User: A tryptophan on a strand sits among the residues that this 80-residue minibinder faces on its target, acetone carboxylase. Here are the sequences.

Target: MTAPVCSRAGCRDAATWLVRWRNPRIHSADRRKVWSACDAHVGYLRDYLAARDFPVEVVAYESGVAS

Starting binder: SNLSARQVARLVRRVARATRRVIRRYPGDIDRIYREADRAGDRLMRRAARRHGASAGDIRILDIIVDDVIVRNVRAYARQ

The predicted pose of the binder on its target:
């Protein structure tokens, strides 16, 4: 399985991170959405979600495991 | 973006309709309404993304839009 592409608009780099997040207005504690991110943009995407007060965590993308 | 404004608007309408159907199915059960609307909205978003070749960046934006549509429709119901 090919690594996903970074979720930053216009970026075509392979993702090395998963940004797992929850919208507490909608999602129960066990529900997570996942965005893929490269090294250059993972901080940017995490900060975007944190600014909305969404719980967010960053985990390494491992080959063969996809969300 | 690989999705046009018209394609996004169509997805928004479909998510809104799906949310209202969930509300009718589980009246008063707000937590379940959110869970089921999220599942339906996610399914609709993924189908549209595949149909139109959405990029990862498009999907990121759509995730936020779909959530907002669901909240808007559930809150409108709660006010009635």
């Amino acid at each position: 399985m090919t690594a996903p592409v970074c979720s930053r608009a216009g970026c075509r780099d392979a993702a090395t991170w998963l940004v797992r997040w929850r919208n507490p207005r909608i999602h129960s504690a066990d529900r997570r959405k996942v965005w893929s991110a490269c090294d250059a943009h993972v901080g940017y995407l995490r900060d975007y979600l944190a600014a909305r007060d969404f719980p967010v965590e960053v985990v390494a993308y491992e080959s063969g495991v996809a969300s | 973006s690989n999705l046009s404004a018209r394609q996004v608007a169509r997805l928004v309408r479909r998510v809104a309709r799906a949310t209202r159907r969930v509300i009718r199915r589980y009246p008063g059960d707000i937590d379940r309404i959110y869970r089921e609307a999220d599942r339906a909205g996610d399914r609709l978003m993924r189908r549209a993304a595949r149909r139109h070749g959405a990029s990862a960046g498009d999907i990121r934006i759509l995730d936020i839009i779909v959530d907002d549509v669901i909240v808007r429709n559930v809150r409108a119901y709660a006010r009635q």

How does the binder meet that tryptophan?

Reply: The tryptophan is target W35, and binder helix 3 lies against it and nearby W21 and K33. Binder helix 2 reaches the target loop carrying I26 and H27. All structures and outcomes here are computed predictions of binding, with nothing measured.

User: What does D67N do in binder helix 3?

Reply: The modelled interaction gets weaker. Binder D67 hydrogen-bonds to target N23, forms a salt bridge with target K33 and rests against target I26. Neutral asparagine keeps only the I26 contact. Binder D42 picks up a salt bridge to K33, apparently without making up the loss. The starting design remains the current lead.

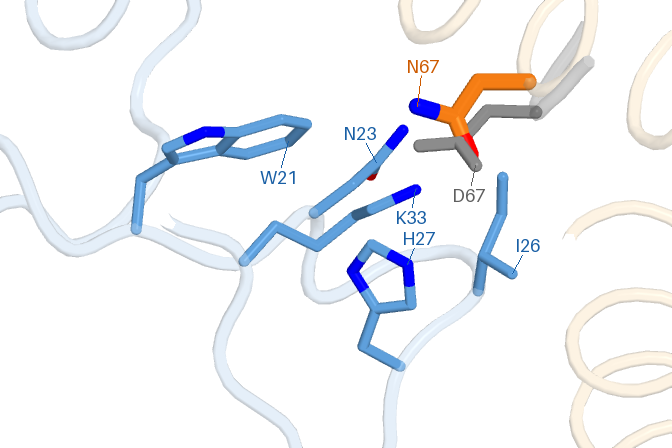
D67N near target N23, I26 and K33, with the old side chain gray, the new one orange and target residues blue. The close-ups each come from a single predicted structure, whose polar contacts are dashed; the text goes by what most predictions agree on, which may be fewer bonds.

User: And D63E, on the same helix?

Reply: It is strongly disfavored by the calculation. Binder D63 nestles against target W21 and K33, pairing with the lysine's charge and hydrogen-bonding to target W35. Glutamate keeps the charge but is one carbon longer, and the variant has no reliable binding pose. The spacing here may suit only the shorter acid.

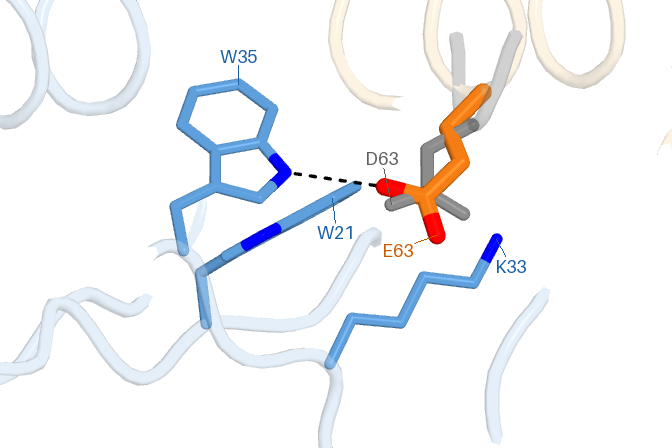
D63E beside target W21, K33 and W35.

User: What about D31K together with R60H?

Reply: The pair is expected to reduce affinity. Binder position 31, in helix 2, makes no lasting contact with either side chain. In helix 3, R60 lies against target S7, W35 and L45 and hydrogen-bonds to the S7 backbone. Histidine keeps all that, touches target R8 and A9, and bonds to the A9 backbone, as does binder G57. However, binder D67 loses its bond to target N23. The added contacts bring no net gain, and neither edit can be blamed alone.

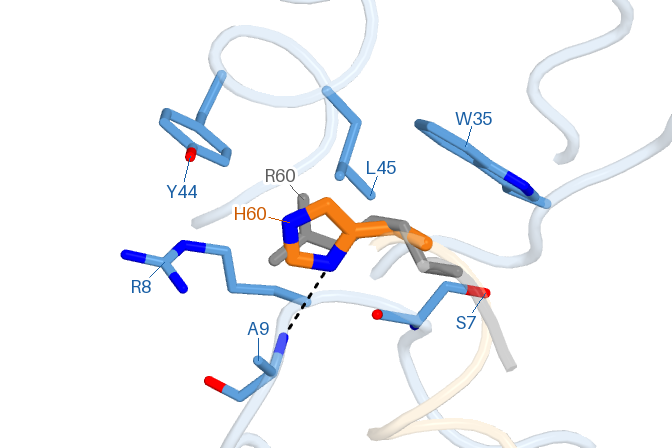
R60H among target S7, R8, A9, W35 and L45.

User: How does R60Q fare?

Reply: The predicted effect is neutral, so the current lead stays. Glutamine still lies against target S7, W35 and L45, but lacks the hydrogen bond to the S7 backbone. That suggests the bond and the arginine's charge add little overall.

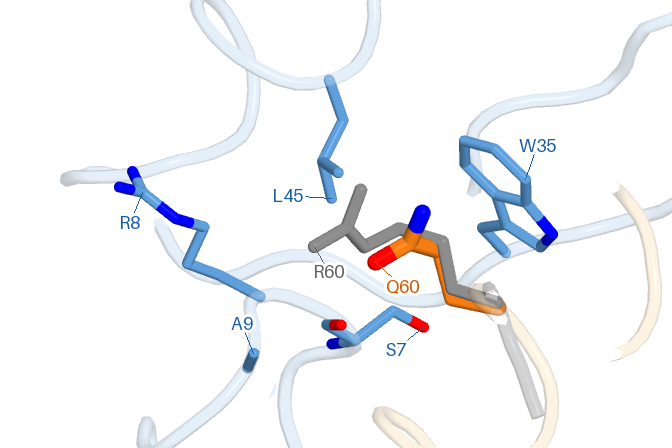
R60Q beside target S7, W35 and L45.

User: And R60P?

Reply: The modelled interface improves, and this variant becomes the current lead. Proline keeps contact with target S7 and W35 while giving up L45 and the backbone hydrogen bond. Binder A56 now touches target V5. Proline often disrupts helices but is tolerated near their start, and its compact ring may let this end of helix 3 settle more snugly.

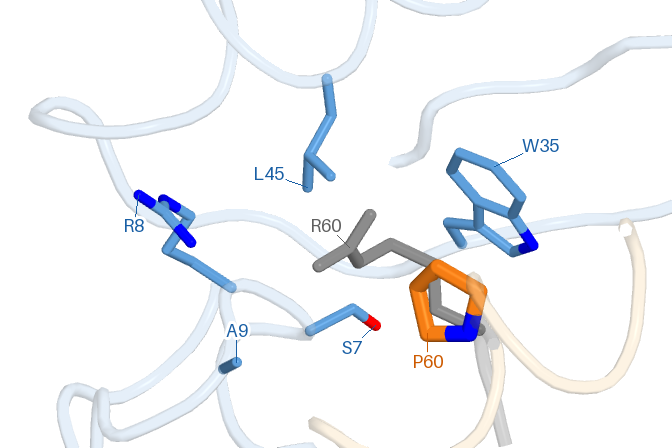
R60P near target S7, W35 and L45.

User: What happens with D38Y in helix 2?

Reply: The predicted effect is strongly negative. In the current lead, binder D38 lies against target I26 and H27, hydrogen-bonds to H27 and forms salt bridges with target R31 and K33. Tyrosine is bulky and uncharged, probably a poor match for this positive patch, and no dependable pose emerges.

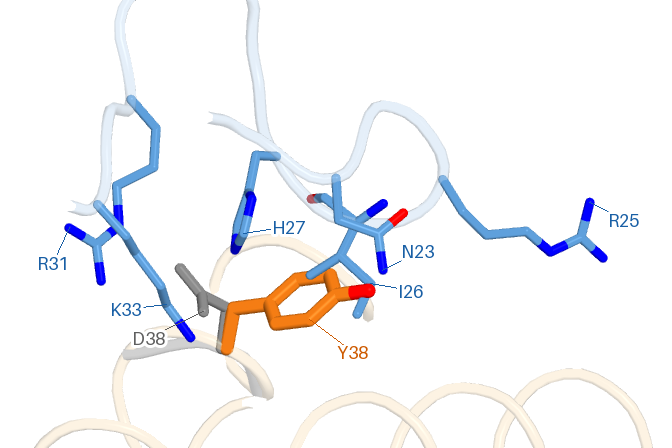
D38Y laid onto the earlier design's pose, near target I26, H27, R31 and K33.

User: What does D67L give?

Reply: A weaker modelled interaction. Leucine touches target W21, I26 and H27, but cannot make the aspartate's hydrogen bond to target N23 or salt bridge to target K33. That lysine also trades binder D38 for binder D42. Extra nonpolar contact seems a poor exchange for the polar links.

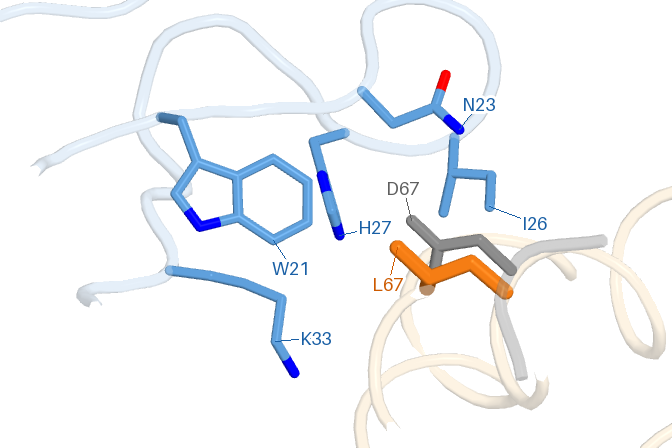
D67L among target W21, N23, I26, H27 and K33.

User: How about I59L in helix 3?

Reply: The modelled interface deteriorates sharply. Binder I59 only grazes target W35, leucine makes no consistent target contact, and binder A56 loses target V5. Such small changes hardly explain so large a drop. The isoleucine's shape may help position the helix.

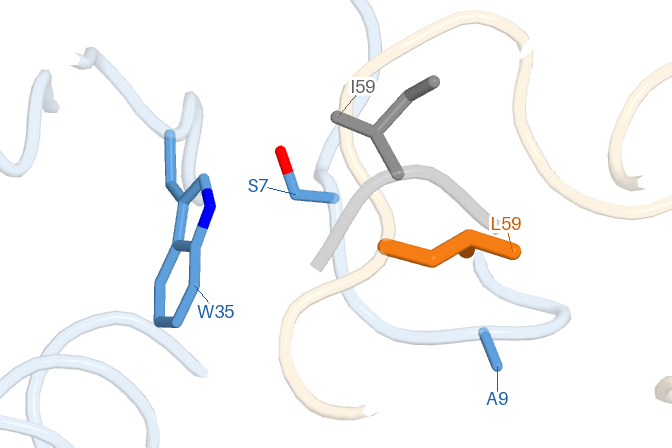
I59L near target S7, A9 and W35.

User: What if Y34W is combined with D67N?

Reply: That is expected to reduce affinity greatly. Binder Y34, in helix 2, rests on target I26, as does D67 with its links to target N23 and K33. The variant finds no reliable pose. The larger tryptophan might crowd the loop, but Y34W is not tested alone, so its share is uncertain.

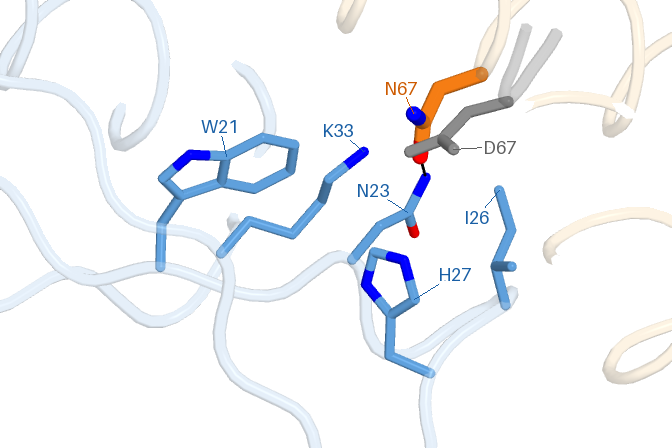
D67N, from the variant that also carries Y34W, near target N23, I26 and K33.

User: And D38V?

Reply: It is disfavored by the calculation. Valine preserves the contact with target I26 and H27, but loses the hydrogen bond to H27 and the salt bridges to target R31 and K33. It is accommodated better than tyrosine, yet filling the space seems insufficient without the acid.

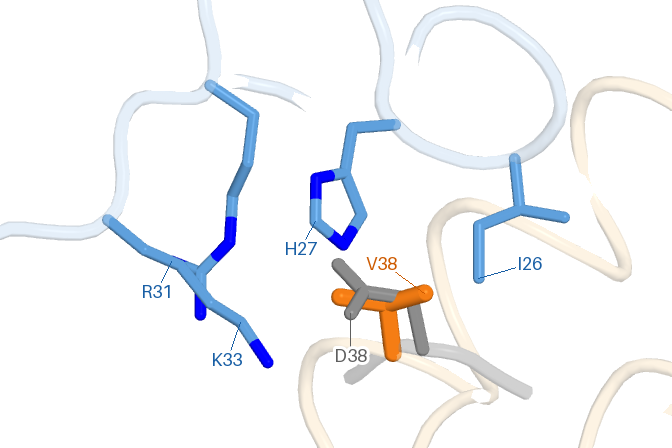
D38V beside target I26, H27, R31 and K33.

User: What does D63S do?

Reply: The modelled interaction gets much weaker, with no trustworthy pose. Serine can form hydrogen bonds, but it has no charge for target K33 and may be too short to reach target W35 as the aspartate does.

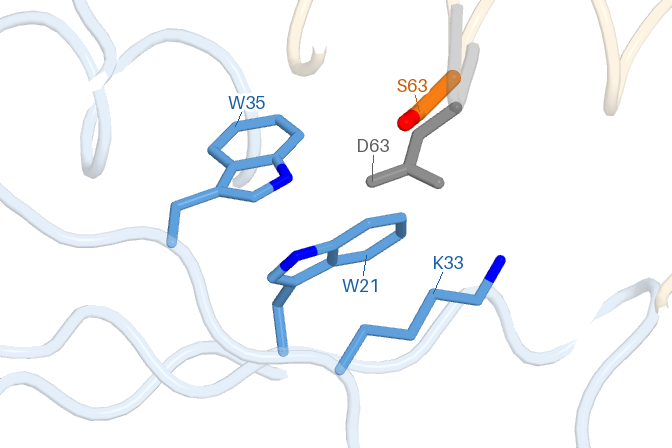
D63S beside target W21, K33 and W35.

User: And D63V?

Reply: Here too the predicted effect is strongly negative, and the pose is unresolved. Valine might seem suited to target W21 and W35, but its side chain offers neither the hydrogen bond to W35 nor the salt bridge to target K33. This spot appears to need polar chemistry despite its aromatic neighbors.

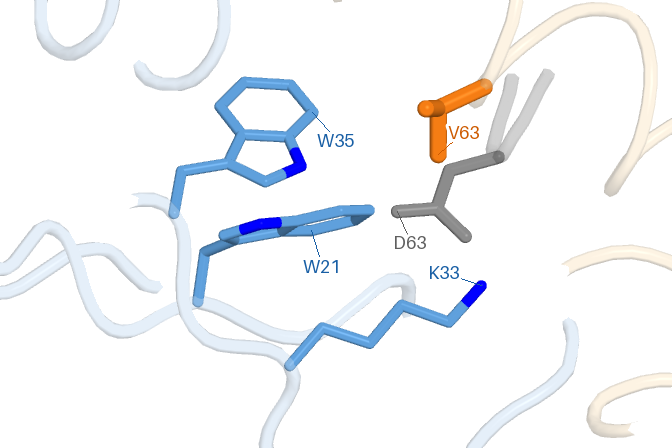
D63V beside target W21, K33 and W35.

User: What about D31R with D67N?

Reply: Together they are expected to enhance affinity, and both join R60P in the current lead. Binder position 31 still has no persistent target contact. Binder N67 loses the salt bridge to target K33, but this time keeps the hydrogen bond to target N23 as well as the I26 contact. K33 switches from binder D38 to D42, and binder R75 comes to rest against target R25.

D67N alone is unfavorable in the starting design, but both R60P and D31R now accompany it, so neither new edit can take the credit alone. The retained N23 bond may help, and the charge reversal at binder position 31 could act indirectly.

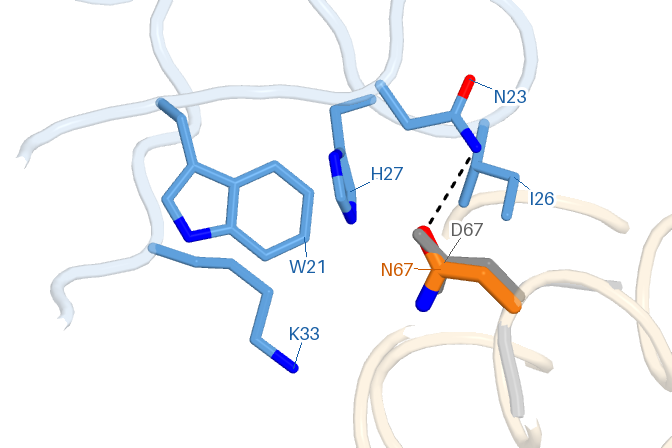
D67N, from the variant that also carries D31R, near target N23, I26 and K33.

User: How does I59V with D63E fare?

Reply: The modelled interface deteriorates greatly. Valine loses the isoleucine's light touch on target W35. Glutamate keeps the W21 contact, K33 salt bridge and W35 hydrogen bond on the target, though it no longer lies snugly along K33. Binder D38 regains its bridge to K33, while binder R75 leaves target R25. These shifts say little about the size of the loss, and either edit or both could be responsible.

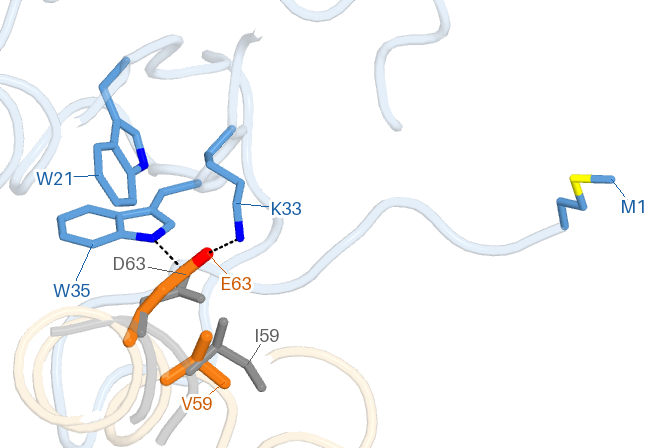
D63E and I59V with target W21, K33 and W35.

User: What about I64M in helix 3?

Reply: The modelled interaction gets stronger, so I64M is carried into the current lead. Isoleucine touches target W35 and Y48. Methionine keeps both and also reaches target W21 and F54. Its longer, flexible chain and polarizable sulfur suit aromatic rings, and it probably fills this hydrophobic cluster more completely.

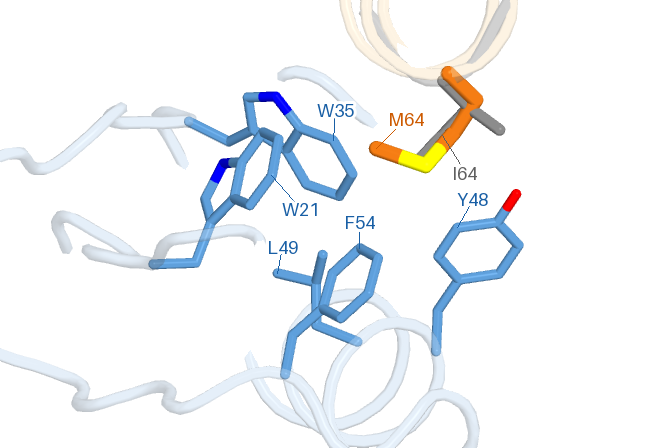
I64M among target W21, W35, Y48 and F54.

User: And D63K?

Reply: It is heavily disfavored by the calculation, with no credible pose. Lysine puts a long, positive side chain where the aspartate pairs with target K33 and accepts a hydrogen bond from target W35. Repulsion is likely, on top of losing the fit that the short acid provides.

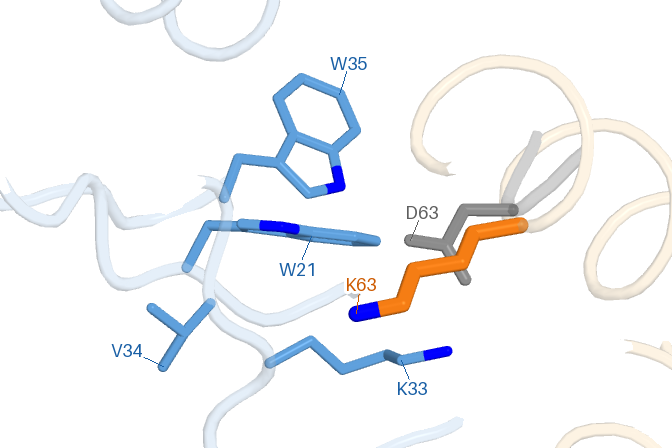
D63K laid onto the earlier design's pose, near target W21, K33 and W35.

User: What do D38N and G57N do together?

Reply: They are expected to reduce affinity sharply, and the variant has no reliable pose. Binder D38 bonds to target H27 and pairs with target R31, and asparagine removes the charge needed for that pairing. Binder G57, in helix 3, skims the target loop from C6 to A9, where a side chain may not fit. The two effects cannot be separated.

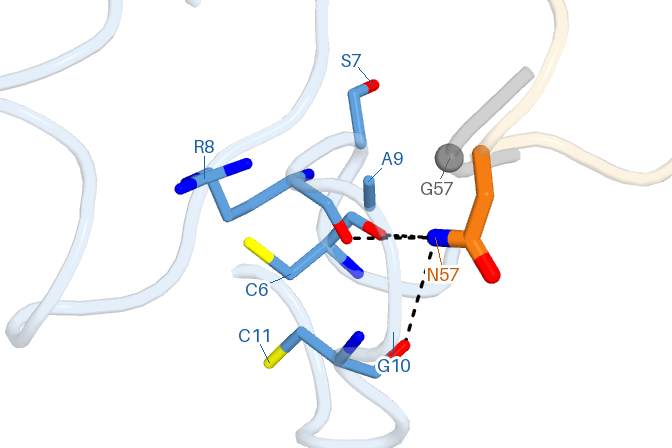
G57N beside target C6, S7, R8 and A9.

User: Which design comes out best, and what does this target want from a binder?

Reply: The best carries D31R, R60P, I64M and D67N. It has a confidently modelled interface and is predicted to bind far better than the start.

Final binder: SNLSARQVARLVRRVARATRRVIRRYPGDIRRIYREADRAGDRLMRRAARRHGASAGDIPILDMIVNDVIVRNVRAYARQ

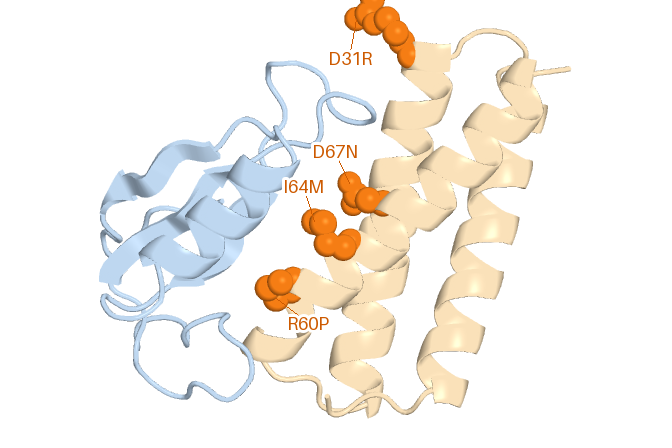
The final complex, with the target pale blue, the binder pale orange and side chains that differ from the start as orange spheres.

The predictions favor a short acid at binder position 63, meeting target K33 and W35, since longer, neutral and positive replacements all fare badly. They also favor aspartate at binder 38, facing target H27 and R31. Binder 64 does better with flexible methionine reaching target W21, W35, Y48 and F54, and binder 60 with compact proline against target S7 and W35.

At binder 67, they favor a small polar side chain bonded to target N23. Asparagine comes out ahead only alongside binder R31 and P60, with binder D42 also pairing with target K33. Binder Y34 and V71 add packing on target I26.

The calculations argue against replacing binder D63, putting hydrophobic residues at binder 38 or 67, and changing binder I59, slight as its contact is. Larger side chains at binder 34 and 57 also warrant caution, though that evidence comes only from paired edits.